# Editing a nanobody against Gar1

Our target was Gar1 from Nitrososphaerota, a protein of the H/ACA RNA-protein complex, possibly represented here by a single domain.

Target sequence: MEQTGLALHIAKSGRLIIQCKSKKVNGKNVFDQRGNKIAKISEIIGPVKSPYISAIPLNEKAKRVIGKKVYIK

The starting nanobody: QVQLVESGGGLVQPGGSLRLSCAASGSISSFALMGWYRQAPGEQRESVASMTNSGITYYADSVKGRFTISRDNAKNTVALQMNSLKPEDTAVYYCHAARWEGSDLLDYWGQGTQVTVSS

Backbone model:
């Protein structure tokens, strides 16, 4: 099953912040539209009804998805 | 029944400008993401520019500084101002939108509009 998110920005901590409405994403990885693994999900943050994913970037491609749809596997 | 309708394509000389517009109908809610993809003959469809409903933008490296995306969230419209056009910008341009439907971020596509940059 392929889950999707919307990449918003890189936080001051260096984490990639992703809007995602699925709650079962812990331990998964973030992929760009070409199938490259770009980040590893660390935690879910924010309000219960509007959560965000905080992911640890794995490479420079994580910056290139800001403003785009991303995939969680 | 979301429908995306593009306009503004056409034939233009190198160095010229075009403005693409896209209106979404069949939805009362705003889209989380709107933008533009393009596909030239024999090539993969690629993302050109996008904007979230909060104003976060993406531009492909090949168009940065030449193309500007804008959107009107209330009207569910998105536009692409294309300046300094080059022959390599020749492609079919597709309006794209995505909105949350439950936990899924679902994609919607327009029919495409041809942009040709040629002498």

The site comprised strand residues Thr4, Gly5, Leu6, Leu8, Gln19 and Gly67 to Lys69, with loop residues Met1 to Gln3, Cys20 to Ser22, Arg34 and Ile66. Numbering ran sequentially along each chain, without an antibody scheme.

Every structure and outcome here came from a model's prediction, and none from an experiment. At each step, a script edited the incumbent, the best design so far, and the variant was compared with it.

## Step 1: p.Ser103Gln

The p.Ser103Gln variant was predicted to be a stronger binder than the starting design, and it became the incumbent. In CDR3, both serine and glutamine lay against the target's Lys21 and Ser22. Glutamine's longer reach may have suited this polar loop, but the unchanged contacts did not explain the gain.

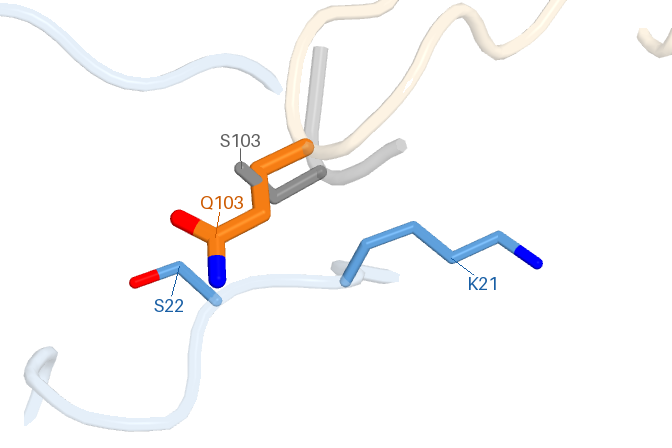
Here is p.Ser103Gln beside target Lys21 and Ser22, with the old side chain gray, the new one orange and target residues blue. Each close-up shows one of several predicted models, with close polar atoms joined by dashes; the text follows the consensus of the predictions, so the two can differ.

## Step 2: p.Ala98Leu

Under p.Ala98Leu, predicted binding was better, and we carried the edit forward. This CDR3 alanine had made no lasting contact, and leucine only grazed target Leu6 and Lys69.

Elsewhere, the binder's Tyr58 gained a hydrogen bond to the target's Leu8 backbone and contact with Ile66, while binder Leu105 settled against target Gly5. Binder Tyr37 and Ser50 lost their hydrogen bonds, and binder Leu33 left target Lys68. I inferred that the added bulk helped by reseating the interface.

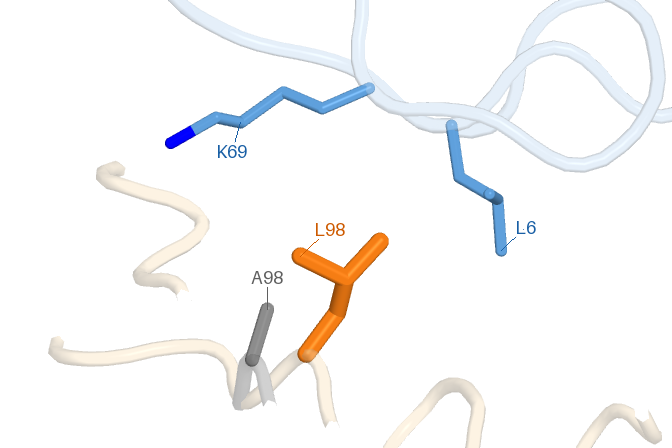
This view shows p.Ala98Leu with target Leu6 and Lys69.

## Step 3: p.Leu33Val, p.Asp104Glu and p.Leu105Phe

The way I saw it, this trio was a large predicted loss, and the model could not place the binder reliably. In CDR1, Leu33 had rested on target Leu6. In CDR3, Asp104 had brushed target Thr4, while Leu105 had covered Gly5, Leu6 and Lys69 and made backbone hydrogen bonds with Thr4 and Lys69. An aromatic ring might have crowded that spot, but no edit could be singled out.

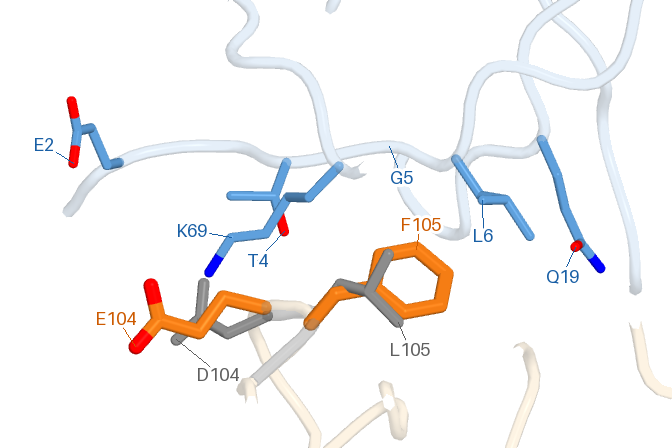
Here p.Leu105Phe and p.Asp104Glu appear with target Glu2, Thr4, Gly5, Leu6, Gln19 and Lys69.

## Step 4: p.Asp104Gly

The p.Asp104Gly variant was about level with the incumbent in predicted binding, so we left it behind. Glycine lightly touched target Met1 and Glu2 as well as Thr4, and binder Trp100 lost a hydrogen bond to target Gln19. The aspartate side chain had apparently been contributing little.

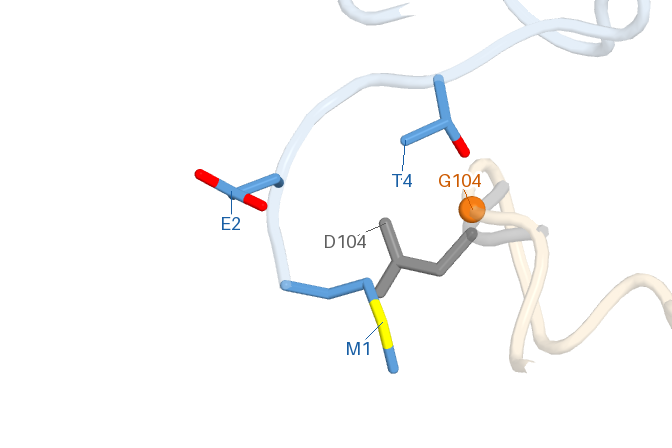
This is p.Asp104Gly near target Met1, Glu2 and Thr4.

## Step 5: p.Leu105Gly

Under p.Leu105Gly, modelled binding was far worse. Leucine's contacts with target Gly5, Leu6 and Lys69 disappeared, leaving a faint touch on Thr4. Notice that the backbone hydrogen bonds went too, although glycine can form them. The side chain had probably both buried nonpolar surface and held the loop in position. Binder Tyr37 and Ser50 regained their hydrogen bonds, but Tyr58 lost its bond to target Leu8.

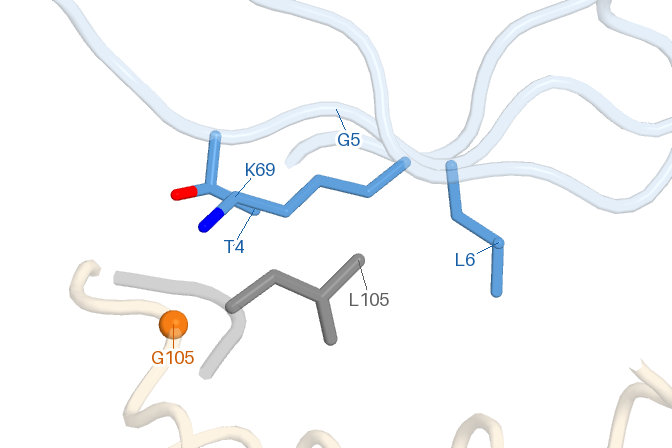
We see p.Leu105Gly with target Thr4, Gly5, Leu6 and Lys69.

## Step 6: p.Ser50Thr, p.Gly102Ser and p.Leu105Ile

As I read it, these edits were a heavy loss for predicted binding, with no dependable arrangement of the complex. Ser50 in CDR2 had only skimmed target Gly67, and Gly102 in CDR3 had skimmed Lys21. Given its central place, I suspected position 105, where isoleucine's branch next to the backbone might fit poorly. That remained a suspicion.

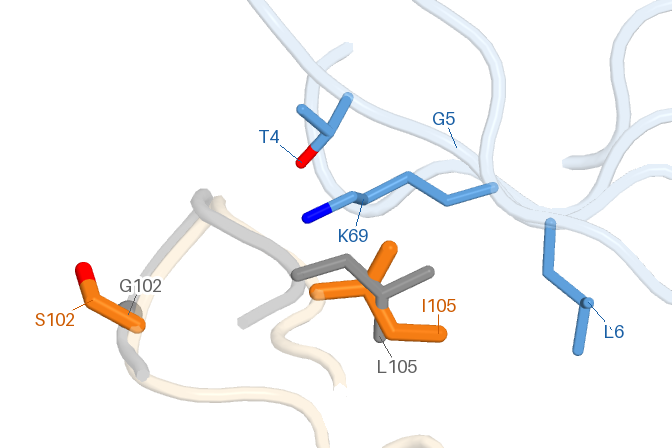
Shown are p.Leu105Ile and p.Gly102Ser with target Thr4, Gly5, Leu6 and Lys69.

## Step 7: p.Tyr58Phe, p.Gln103Ser and p.Leu105Asn

This variant was predicted to be a far weaker binder than the incumbent, and its placement was uncertain. Tyr58 in CDR2 had lain against target Leu8, Ile66 and Gly67, and phenylalanine lacked the hydroxyl likely to have bonded to Leu8. Serine undid our first gain, and asparagine put a polar group where leucine had met target Leu6. Any of these could have hurt.

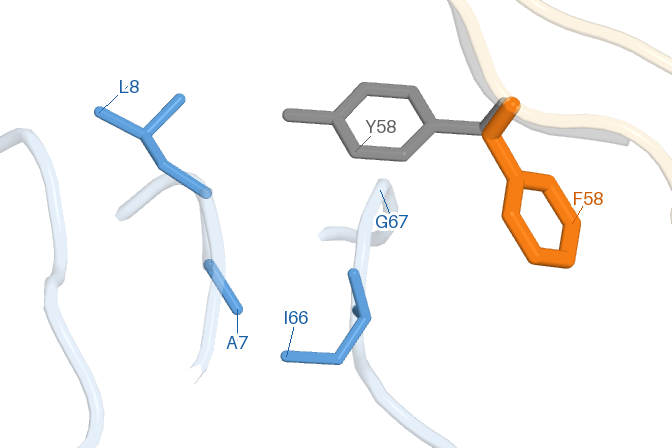
Here p.Tyr58Phe is overlaid on the incumbent's pose, by target Ala7, Leu8, Ile66 and Gly67.

## Step 8: p.Tyr58Asn

Under p.Tyr58Asn, computed binding was worse. Asparagine kept contact with target Ile66 and hydrogen-bonded to its backbone, but gave up Leu8 and Gly67. Binder Gln103 also left target Ser22, while binder Leu33 reached Gly67. Perhaps a small amide covered this nonpolar patch less well than a ring.

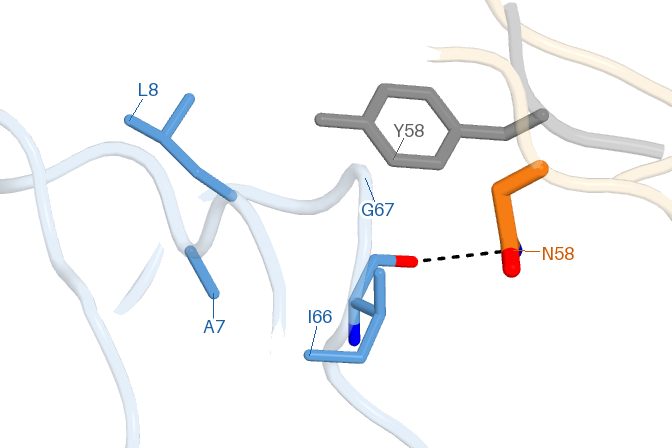
This view places p.Tyr58Asn among target Ala7, Leu8, Ile66 and Gly67.

## Step 9: p.Leu33Gln, p.Tyr58His and p.Asp104Ser

To my eye, this combination was a predicted gain, and it became the incumbent. The binder's Gln33 kept the contact with target Leu6 and added a hydrogen bond to the Gly67 backbone, something leucine's side chain could not do. His58 retained only Ile66. Ser104 met target Met1 and bonded to the backbone of Glu2, whose negative charge might have disfavored aspartate.

Binder Gln103 moved from target Lys21 to Gln3 and paired backbone to backbone with Thr4, while binder Trp100 lost its bond to Gln19. The new backbone bonds plausibly outweighed the losses, though the credit belonged to the edits together.

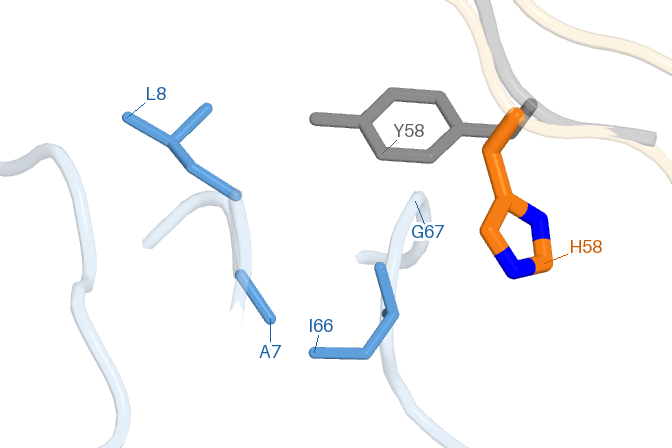
Here is p.Tyr58His with target Ala7, Leu8, Ile66 and Gly67.

## Step 10: p.Gly102Trp

The p.Gly102Trp variant was much the same as the incumbent in predicted binding, and was not kept. Tryptophan, like glycine, merely grazed target Lys21. So much bulk with so little effect suggested that this position faced the solvent.

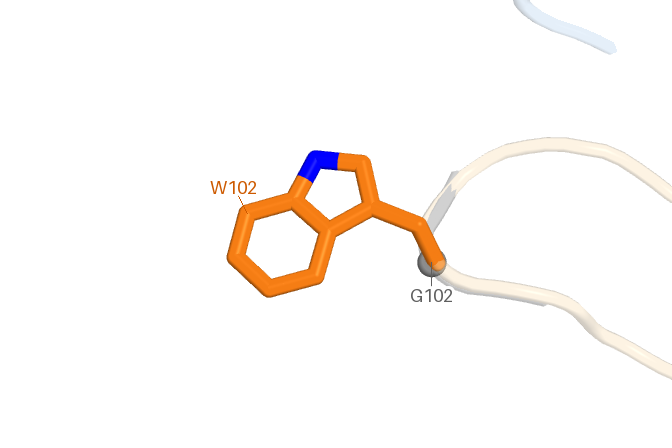
This shows p.Gly102Trp, with no target residue near enough to draw.

## Step 11: p.Gln103Thr

Under p.Gln103Thr, predicted binding was essentially unaffected, and glutamine stayed. Threonine traded contact with target Gln3 for Lys21 and preserved the backbone pairing with Thr4. In this incumbent, the main chain at 103 seemed to matter more than the side chain.

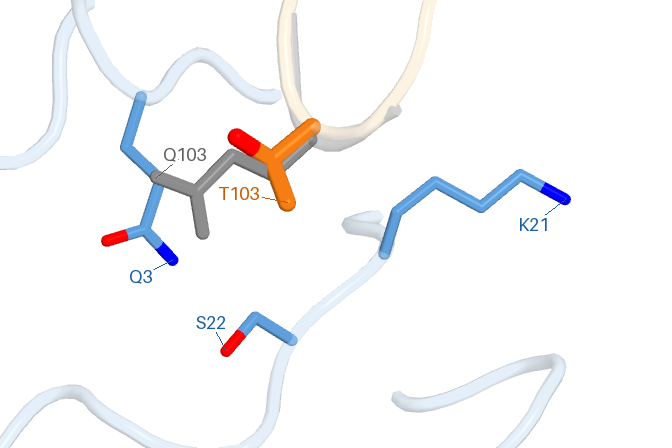
We see p.Gln103Thr with target Gln3, Lys21 and Ser22.

## Step 12: p.Gly102Val, p.Gln103Arg and p.Asp107Tyr

I took this set as a large loss for predicted binding, and no trustworthy pose emerged. Position 102 had already accepted a bigger residue, while arginine brought positive charge toward a lysine-rich surface. Tyrosine removed the salt bridge between Asp107, in CDR3, and target Lys69. That was a plausible cause, but this step did not isolate it.

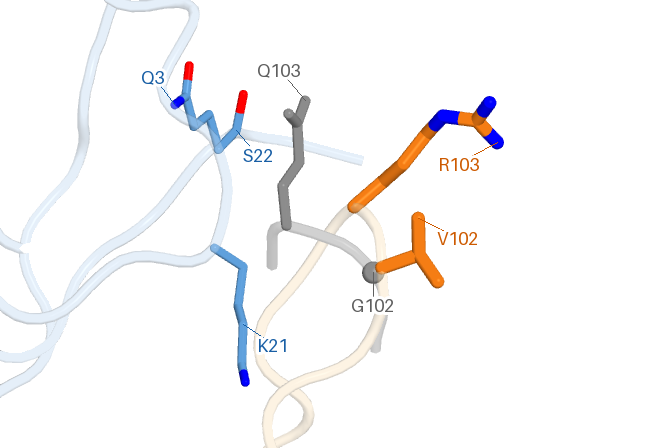
Here p.Gln103Arg and p.Gly102Val are overlaid on the incumbent's pose, near target Gln3, Lys21 and Ser22.

## Step 13: p.Gln103Lys

The p.Gln103Lys variant was expected to bind about as well as the incumbent, which we retained. Lysine kept both the contact with target Gln3 and the backbone bond with Thr4. It came close to the like charge of target Lys28 without evident cost, again suggesting a tolerant position.

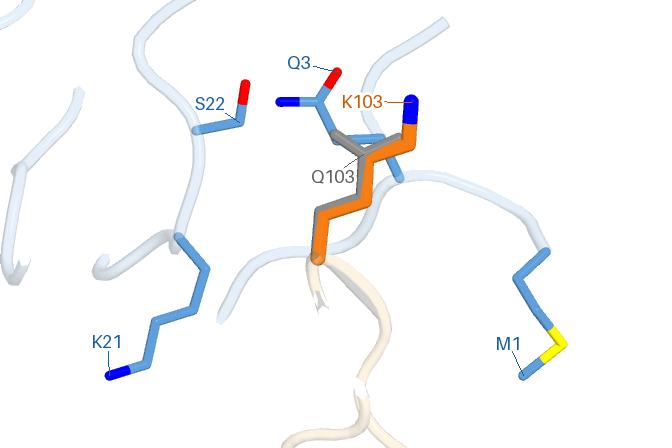
This is p.Gln103Lys beside target Met1, Gln3, Lys21 and Ser22.

## Step 14: p.Thr52Ser, p.Leu106Ile and p.Asp107Gly

Under these edits, modelled binding was far worse. In CDR2, Thr52 had brushed target Leu6 and Leu8, and serine brushed only Leu8. Neither residue at CDR3 position 106 held a contact. Glycine at 107 abandoned the salt bridge to target Lys69, my leading suspect. Binder Ser104 also left target Met1, while binder Ile56 reached Leu8 and Trp100 recovered its bond to Gln19.

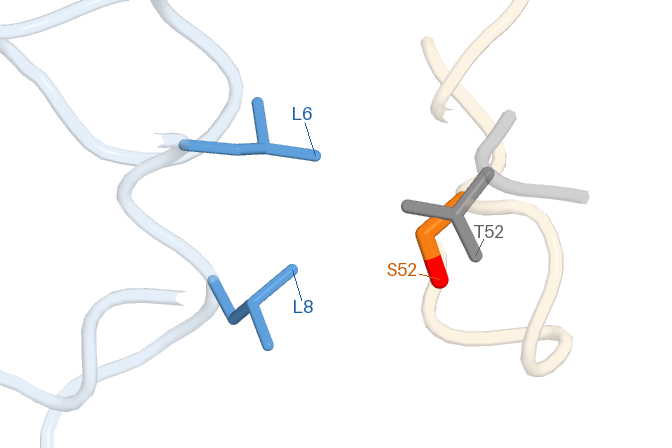
Shown is p.Thr52Ser with target Leu6 and Leu8.

## Step 15: p.Trp100Phe, p.Leu105Val and p.Asp107Ile

In my view, this trio was a severe predicted loss, leaving the model unsure where the binder sat. Trp100 in CDR3 had spread across target Thr4, Gly5, Gln19, Cys20 and Lys21. Phenylalanine offered a smaller ring, valine shortened the side chain over target Leu6, and isoleucine could not pair with Lys69's charge. Their separate costs were unknown.

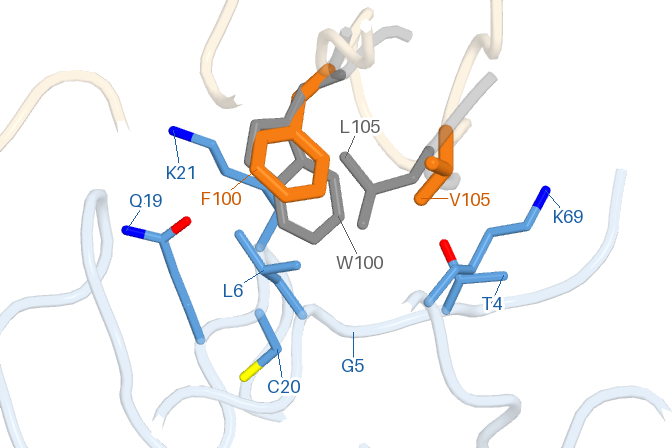
Here p.Trp100Phe and p.Leu105Val are overlaid on the incumbent's pose, with target Thr4 to Leu6, Gln19 to Lys21, and Lys69.

## Step 16: p.Asp107Leu

The p.Asp107Leu variant was computed to be a far weaker binder than the incumbent, with no reliable docking. Leucine roughly matched aspartate's shape but lacked the charge for a salt bridge to target Lys69. This lone edit supported the inference that the charge pair anchored CDR3, consistent with the steps carrying tyrosine, glycine and isoleucine there.

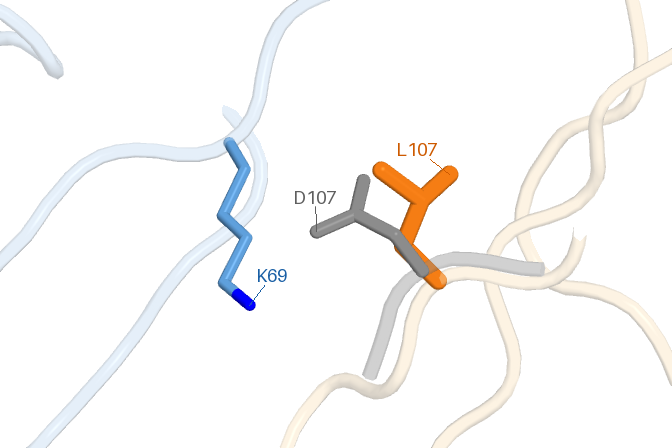
This view shows p.Asp107Leu and target Lys69.

## Step 17: p.Ala32Ile, p.Ser50Tyr and p.Trp100His

Under this combination, predicted binding was far worse. Ile32 in CDR1 pressed on target Leu6 and Gln19, and Tyr50 on Gly67, where their predecessors had made only glancing contact. His100 bonded to target Gln19 and kept Cys20 and Lys21, but no longer covered Thr4 and Gly5. Binder His58 and Ser104 lost contact with target Ile66 and Met1, respectively. The smaller ring, the added bulk, or both may have unsettled the fit.

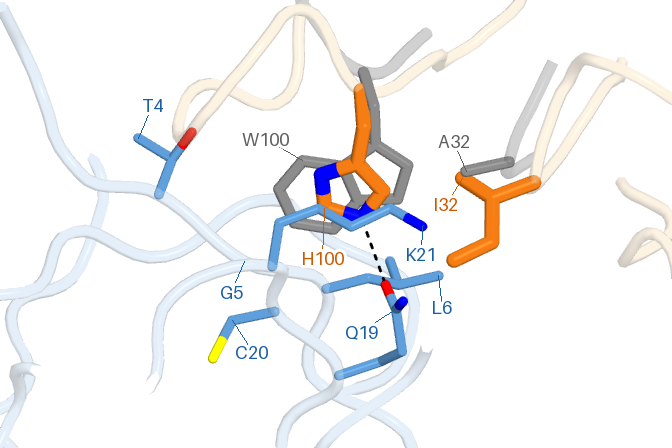
We see p.Trp100His and p.Ala32Ile with target Thr4 to Leu6 and Gln19 to Lys21.

## What this target wanted

The best design came from step 9 and carried p.Leu33Gln, p.Tyr58His, p.Ala98Leu, p.Ser103Gln and p.Asp104Ser. It was predicted to bind far better than the start, with a confidently modelled interface that also included a hydrogen bond from framework Gln44 to target Arg34.

Final sequence: QVQLVESGGGLVQPGGSLRLSCAASGSISSFAQMGWYRQAPGEQRESVASMTNSGITHYADSVKGRFTISRDNAKNTVALQMNSLKPEDTAVYYCHALRWEGQSLLDYWGQGTQVTVSS

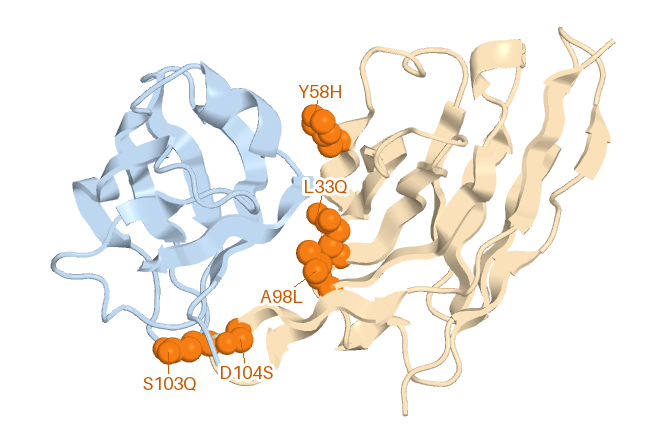
The final complex shows the target in pale blue, the binder in pale orange, and side chains changed from the start as orange spheres.

So what did the predictions favor? Above all, they favored a CDR3 with leucine at 105, covering target Gly5, Leu6 and Lys69 while its backbone bonded to Thr4 and Lys69, and aspartate at 107, facing Lys69. Single edits supported both. They also favored leucine over alanine at 98. Tryptophan's broad ring at 100 looked worth keeping, although it was only ever replaced alongside other edits.

Around that core, they favored polar residues able to reach the target's backbone: binder Gln33 toward Gly67 and Ser104 toward Glu2, in company with His58 against target Ile66. Position 103 accepted glutamine, threonine or lysine once its backbone paired with target Thr4, and position 102 had room to spare.

The predictions argued against stripping the side chain from 105, removing the charge at 107, or shrinking 58 to asparagine, and extra bulk at 32 and 50 did not make up for a smaller ring at 100.